# Substitutions in a nanobody against an IS110-like transposase domain

The target is a bacterial protein containing an IS110-like transposase N-terminal domain, and the sequence used may cover only part of it. The binding site runs along a strand and takes in neighbouring strand, loop and helix residues.

Target sequence: MNFGPVAGIDVSKSFSDMCILSPDNQIFAQTKIYHDSTSMKHAEALLKKAADAFGSRPAVVMEATSHYHLSLFQFFSDCGYDVLVVNPLQSSSMKDFSI

Starting nanobody: QVQLVESGGGLVQAGDSLRLSCAASGRTSSLTAMAWFRQAPGKEREFVAAILLKTGTTYYADSVRGRFTISKDNAKNTVNLRMNSLKSEDTAIYYCAAALTFDGPLPGDPSEYDYWGQGTQVTVSS

Modelled complex:
């Protein structure tokens, strides 16, 4: 058991899907993010819940998609999370990355 | 705002199969999960099964595992419950539920579901 929790964000134009995985690769939470401040604060609250449950902050992994990911990147970076941004081809293998 | 409508309930014999459907309408793109719960007279509401709408990942109560199958129909915003090998203890009102945020540790906690249908009666006679 050498990995902390991970939050994968599948970014698109209108919304993103966030899935938080436990260190043993079980789904801890899943929600949609609508790229406004209220929705992003809700997503951070779920990340905090995961951090409390597992003893370390989730790493945040998202794809670069034109400009749609930029507000998510800035928000979670400002909150102090480790944020990894990958291109769309890399994002198709993100579950391999986090295991 | 989401509305859920169950269908497919009825009276069947023990050992029979039955298929329930739940149609979601309204702002359905906001949903992450749908589930079935049931309530027999005088009992608390009981989790049956849940499905994540994006991936199709499923969760089952131990009492129905191997007999019931939850599935989604991508064409119609519909989730189905196929119930095989029905027993008299399966008699209940079956409720469809939907969640904006899915809680993996507590997929069977009714408080984690934001929308509920009005229920459909399933009666299994011996």

All structures and outcomes here are computed, with each effect judged by comparing the scores of predicted interfaces. Nanobody residues are numbered sequentially along the chain, without an antibody numbering scheme.

At the start, the binder's CDR3 lies along the target's F28–K32 strand. Its F102 and G104 form backbone hydrogen bonds with target Q30 and F28, while T101, D103 and P105 add side-chain contacts. In CDR2, K54 pairs with the target's D10 and D17, and in CDR1, T32 rests against target Q30. Each mutant is made from the running best and compared with it.

## The charged contacts and their neighbours

K54R/L100Q is far inferior by the score. Binder K54 originally forms salt bridges with target D10 and D17, while L100 in CDR3 only grazes target Q30, T31 and K32. The mutant has no reliable predicted pose. Arginine keeps the positive charge, but its broader tip may fit the two aspartates poorly, although the polar glutamine could also be responsible.

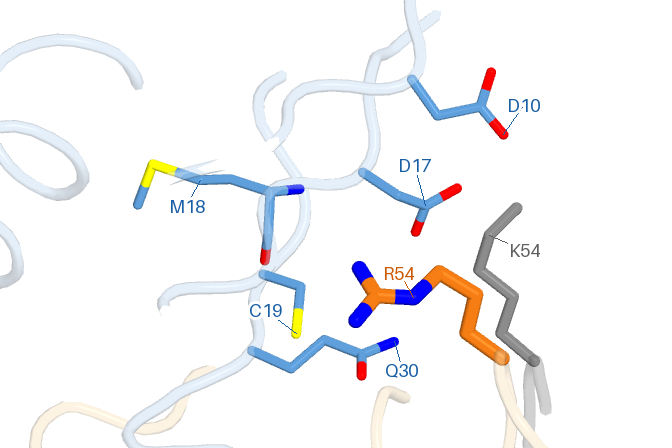
K54R laid onto the earlier design's pose near target D10, D17 and Q30, with the old side chain in gray, the new one in orange and target residues in blue. Here and below, any dashes link polar atoms that lie close in one sampled model; the text goes by what most predictions agree on, which may be fewer bonds.

D103W is expected to enhance affinity and becomes the running best. The binder's aspartate forms a salt bridge with target K49, whereas tryptophan lies against F28, A29, L46 and K49. Covering this largely nonpolar patch, probably including the hydrocarbon stem of the lysine, appears to be worth more than the ion pair.

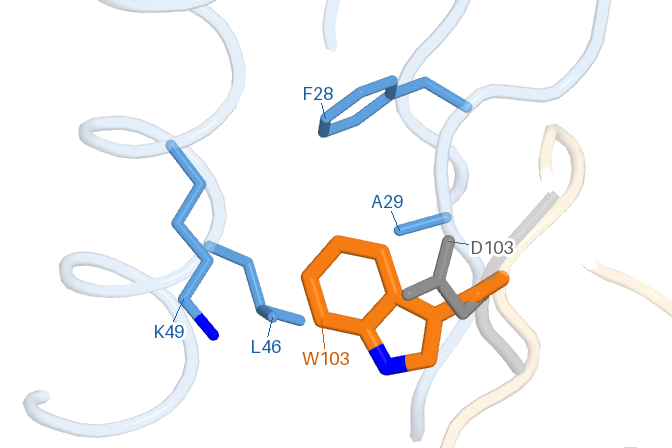
D103W with target F28, A29, L46 and K49.

T55R/F102Q scores far below the running best. Binder T55 in CDR2 has no stable target contact, but F102 sits against target I27 and hydrogen-bonds to the Q30 backbone. The mutant cannot be placed with confidence. Glutamine could in principle keep the backbone bond, so losing the hydrophobic ring is a plausible cause, though the added arginine cannot be excluded.

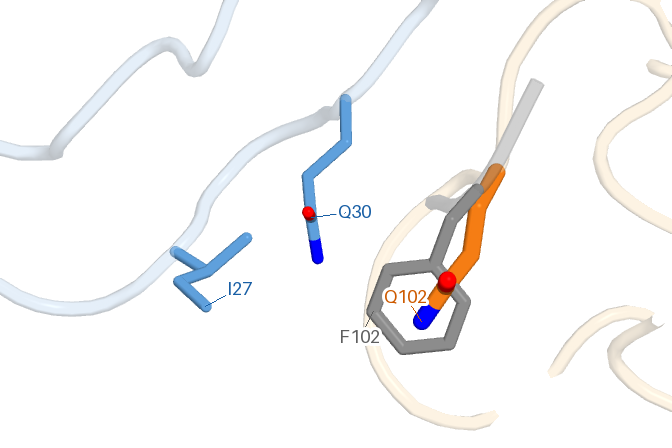
F102Q with target I27 and Q30.

## CDR1, CDR2 and CDR3 along the target strand

T32D/L52Y is predicted to reduce affinity sharply. Binder T32 rests on target Q30, and L52 in CDR2 lightly brushes I27 and Q30. No dependable pose emerges for the mutant. A charge may be hard to accommodate against the strand, or tyrosine may be too large for the leucine's space; the pair does not separate these possibilities.

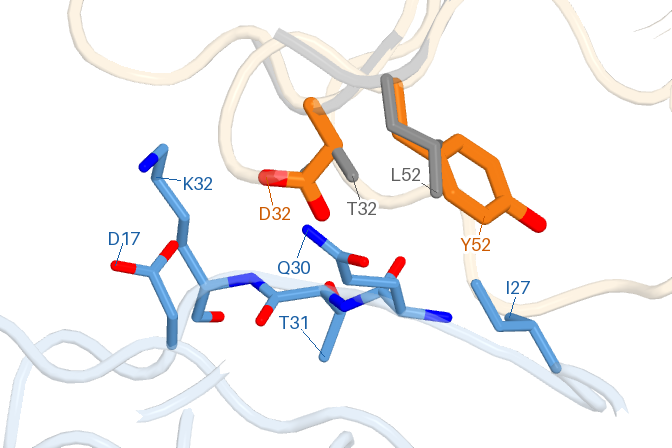
T32D/L52Y laid onto the earlier design's pose near target D17, I27, Q30, T31 and K32.

L100G leaves the score essentially unchanged and is not kept. Both leucine and glycine make only glancing contact with target Q30, T31 and K32. Since the whole side chain can go, it seems to contribute little, although that does not show that any replacement would fit.

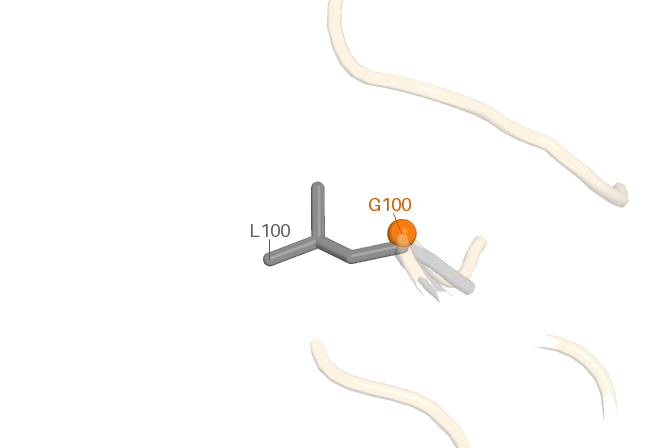
L100G, with no target residue close enough to be drawn.

With S30A/T101S, the design is inferior by the score. Binder position 30 in CDR1 skims target K32 and Y34 as either serine or alanine. Binder T101 hydrogen-bonds to target T31 and packs against T31 and L46. Serine keeps that bond and adds one to H42, but loses the packing. The missing methyl group is the likelier cause, though it is not tested alone.

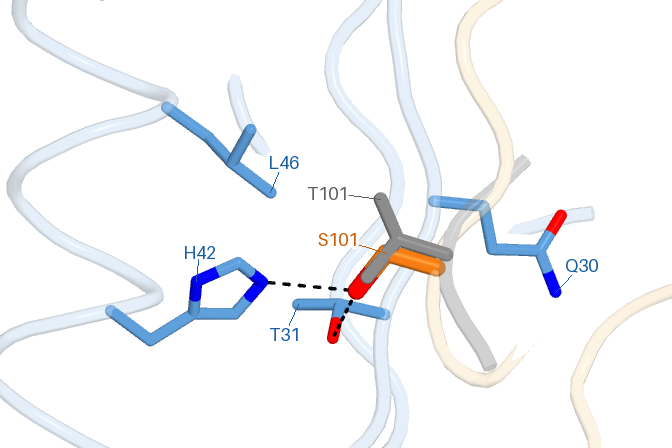
T101S with target Q30, T31, H42 and L46.

K54E/F102Y is expected to reduce affinity greatly. In the running best, binder K54 bridges target D10 and D17 and also touches F97. Glutamate finds a salt bridge with target K32, but gives up the original pairs and puts negative charge close to D17. Tyrosine at 102 preserves both the I27 contact and the backbone bond to Q30. The contacts therefore point to the charge reversal, without proving that the tyrosine is harmless.

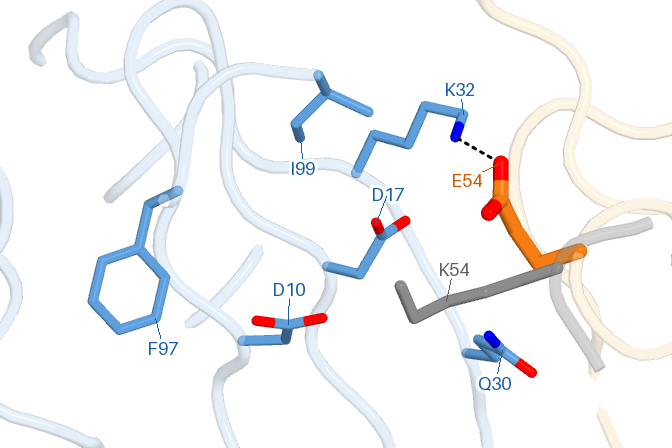
K54E with target D10, D17, Q30, K32, F97 and I99.

S30T/W103Y is superior by the score, and both substitutions are carried forward. Binder T30 remains at the fringe of target K32 and Y34, as the serine was. Y103 keeps the tryptophan's contacts with target F28 and K49 but no longer packs against A29 or L46. The smaller ring may sit more comfortably, yet the contacts do not explain the gain, and neither substitution can take sole credit.

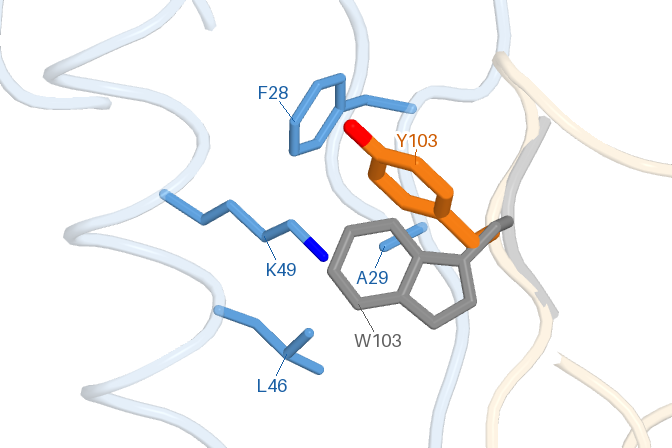
W103Y with target F28, A29, L46 and K49.

G104L brings a large drop in predicted affinity. Binder G104 forms a backbone hydrogen bond with target F28, and with leucine there the complex has no trustworthy pose. Glycine allows a close approach and backbone angles that other residues disfavor, and this part of CDR3 may need either property.

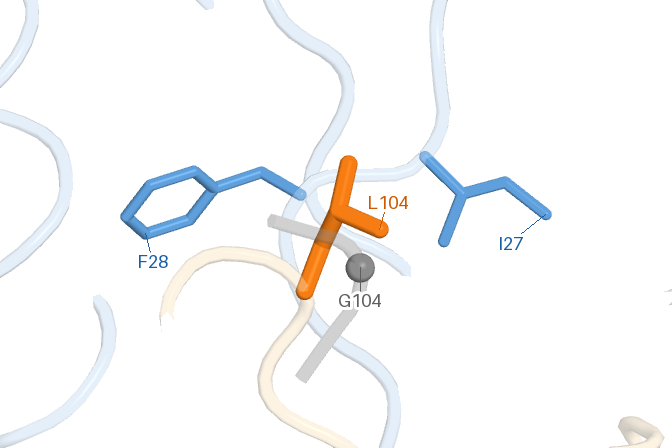
G104L with target I27 and F28.

By the score, L100V/F102N is far inferior. It shortens the binder's lightly engaged L100 and replaces F102, which lies on target I27, with a small polar residue. The prediction yields no convincing pose. The tolerance of L100G and the similar outcome of the mutant containing F102Q cast suspicion on the lost ring, although branched valine could also disturb the loop.

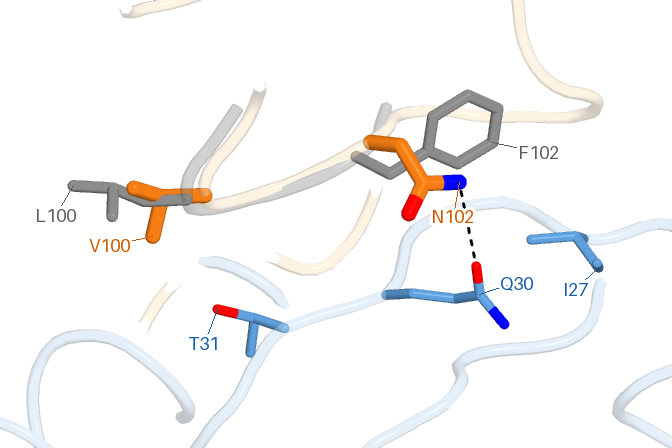
L100V/F102N with target I27, Q30 and T31.

T30S/T32V is expected to leave affinity about the same, so the running best stands. Binder position 30 still only skirts target K32 and Y34. At 32, threonine contacts target Q30, whereas the similarly shaped but nonpolar valine contacts T31 and K32. Elsewhere, binder L100 gains a backbone hydrogen bond to target T31, and Y103 loses its packing on K49. These gains and losses may offset one another.

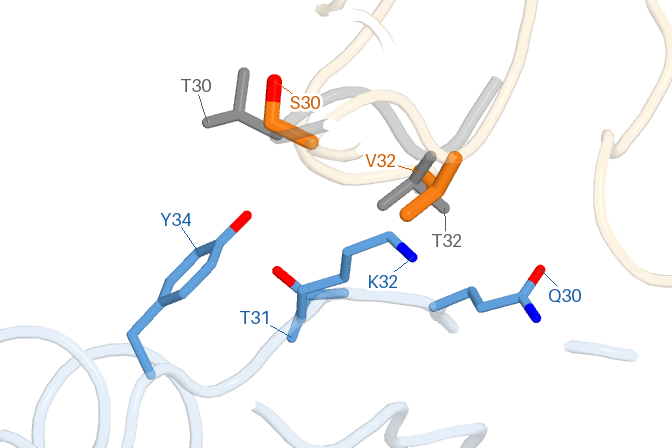
T30S/T32V with target Q30, T31, K32 and Y34.

## The far side of CDR3 and the contacts around target I27

G108R is inferior by the score. Neither glycine nor arginine at this CDR3 position makes a lasting target contact, so the contacts offer no explanation. The loop may depend on glycine's flexibility, or may accommodate a long charged side chain poorly.

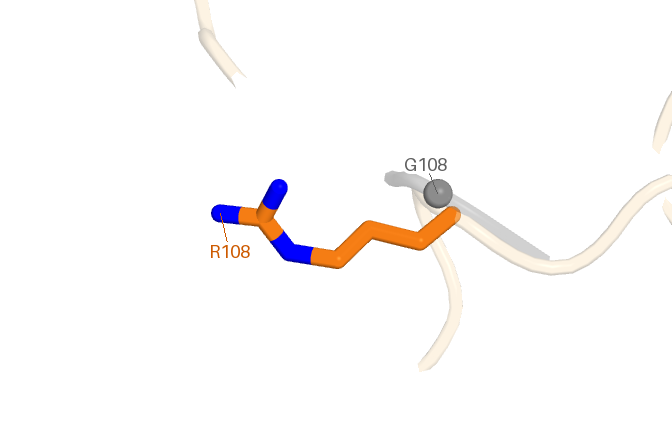
G108R, with no target residue near enough to be shown.

G104F is expected to reduce affinity drastically. As with leucine, replacing the binder glycine that bonds to the backbone of target F28 leaves no credible pose. An aromatic ring might seem a natural partner for F28, but the two single substitutions together suggest that this position cannot take bulk.

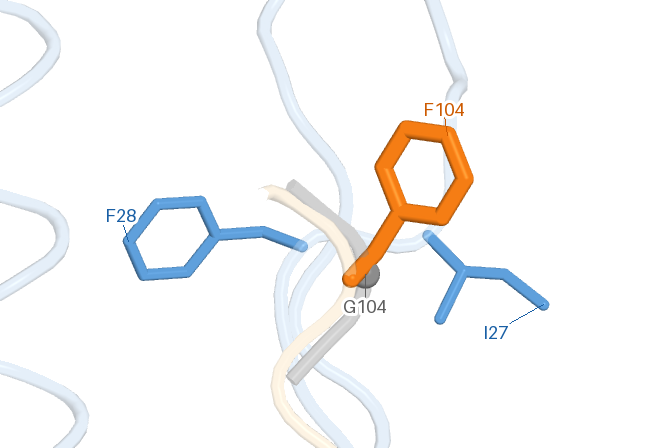
G104F with target I27 and F28.

T57N scores level with the running best and is set aside. Binder T57 in CDR2 just reaches target I27, and asparagine packs against it more fully. A polar amide is an indifferent partner for isoleucine, which may be why the closer contact brings no predicted benefit.

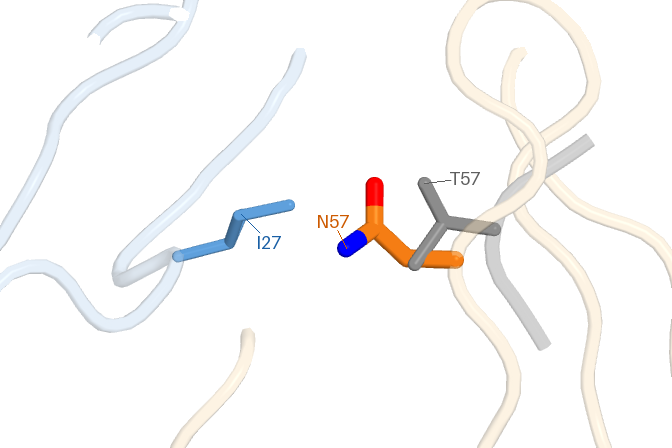
T57N with target I27.

P107M is expected to enhance affinity and becomes the running best. Neither the proline nor the methionine in CDR3 holds a contact with the target, but binder T57 now packs against target I27. Removing proline's backbone constraint may let the loops settle differently. Any such effect is indirect, and T57N shows that a closer contact at 57 need not be enough.

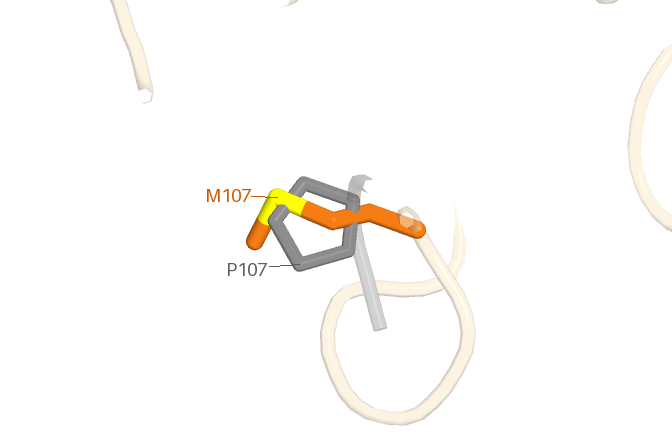
P107M, with no target residue within drawing distance.

L52T makes no appreciable difference to the score and is not retained. Binder L52, which now packs against target I27, gives way to a threonine that contacts Q30. In CDR1, binder S29 gains a backbone hydrogen bond to target K32, and T32 gains packing on T31 and K32. These new contacts may compensate for the lost hydrophobic one.

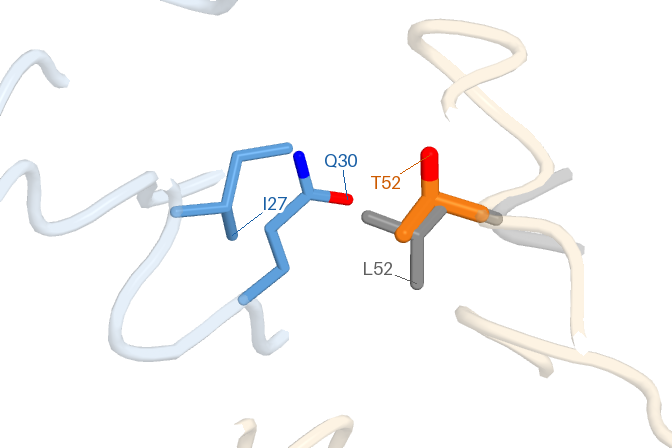
L52T with target I27 and Q30.

## What the target wants from a binder

The best design overall carries S30T, D103Y and P107M. It is far superior to the starting nanobody by the score, and its interface is predicted with confidence.

Final nanobody: QVQLVESGGGLVQAGDSLRLSCAASGRTSTLTAMAWFRQAPGKEREFVAAILLKTGTTYYADSVRGRFTISKDNAKNTVNLRMNSLKSEDTAIYYCAAALTFYGPLMGDPSEYDYWGQGTQVTVSS

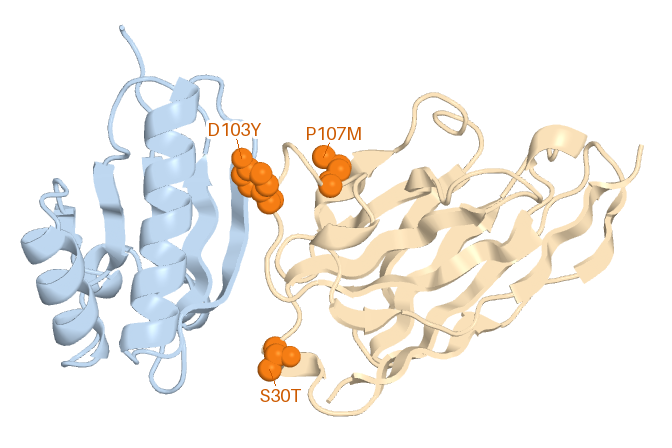
The final complex, with the target in pale blue, the binder in pale orange and the side chains that differ from the start as orange spheres.

The predictions favor a CDR3 that meets the target strand through backbone hydrogen bonds, from binder F102 to Q30 and from G104 to F28, with P105 resting on F28. Position 104 is best left as glycine, since both bulky replacements lose the pose. At 103, an aromatic ring against target F28 and K49 is favored over the original salt bridge.

Mutants with paired substitutions give less certain support to three further choices. These are lysine at binder 54 facing target D10 and D17, phenylalanine at 102 against I27, and threonine at 101, which in the final design bonds to T31 and H42 and packs on L46. The predictions argue for avoiding an acid at 54 and small or medium polar residues at 102.

The binder's peripheral positions allow more freedom, with V32 (alongside S30), T52, N57 and G100 all tolerated, although the combination of D32 and Y52 is not. Residues that make no steady target contact still matter, as the predictions favor methionine over proline at 107 and glycine over arginine at 108.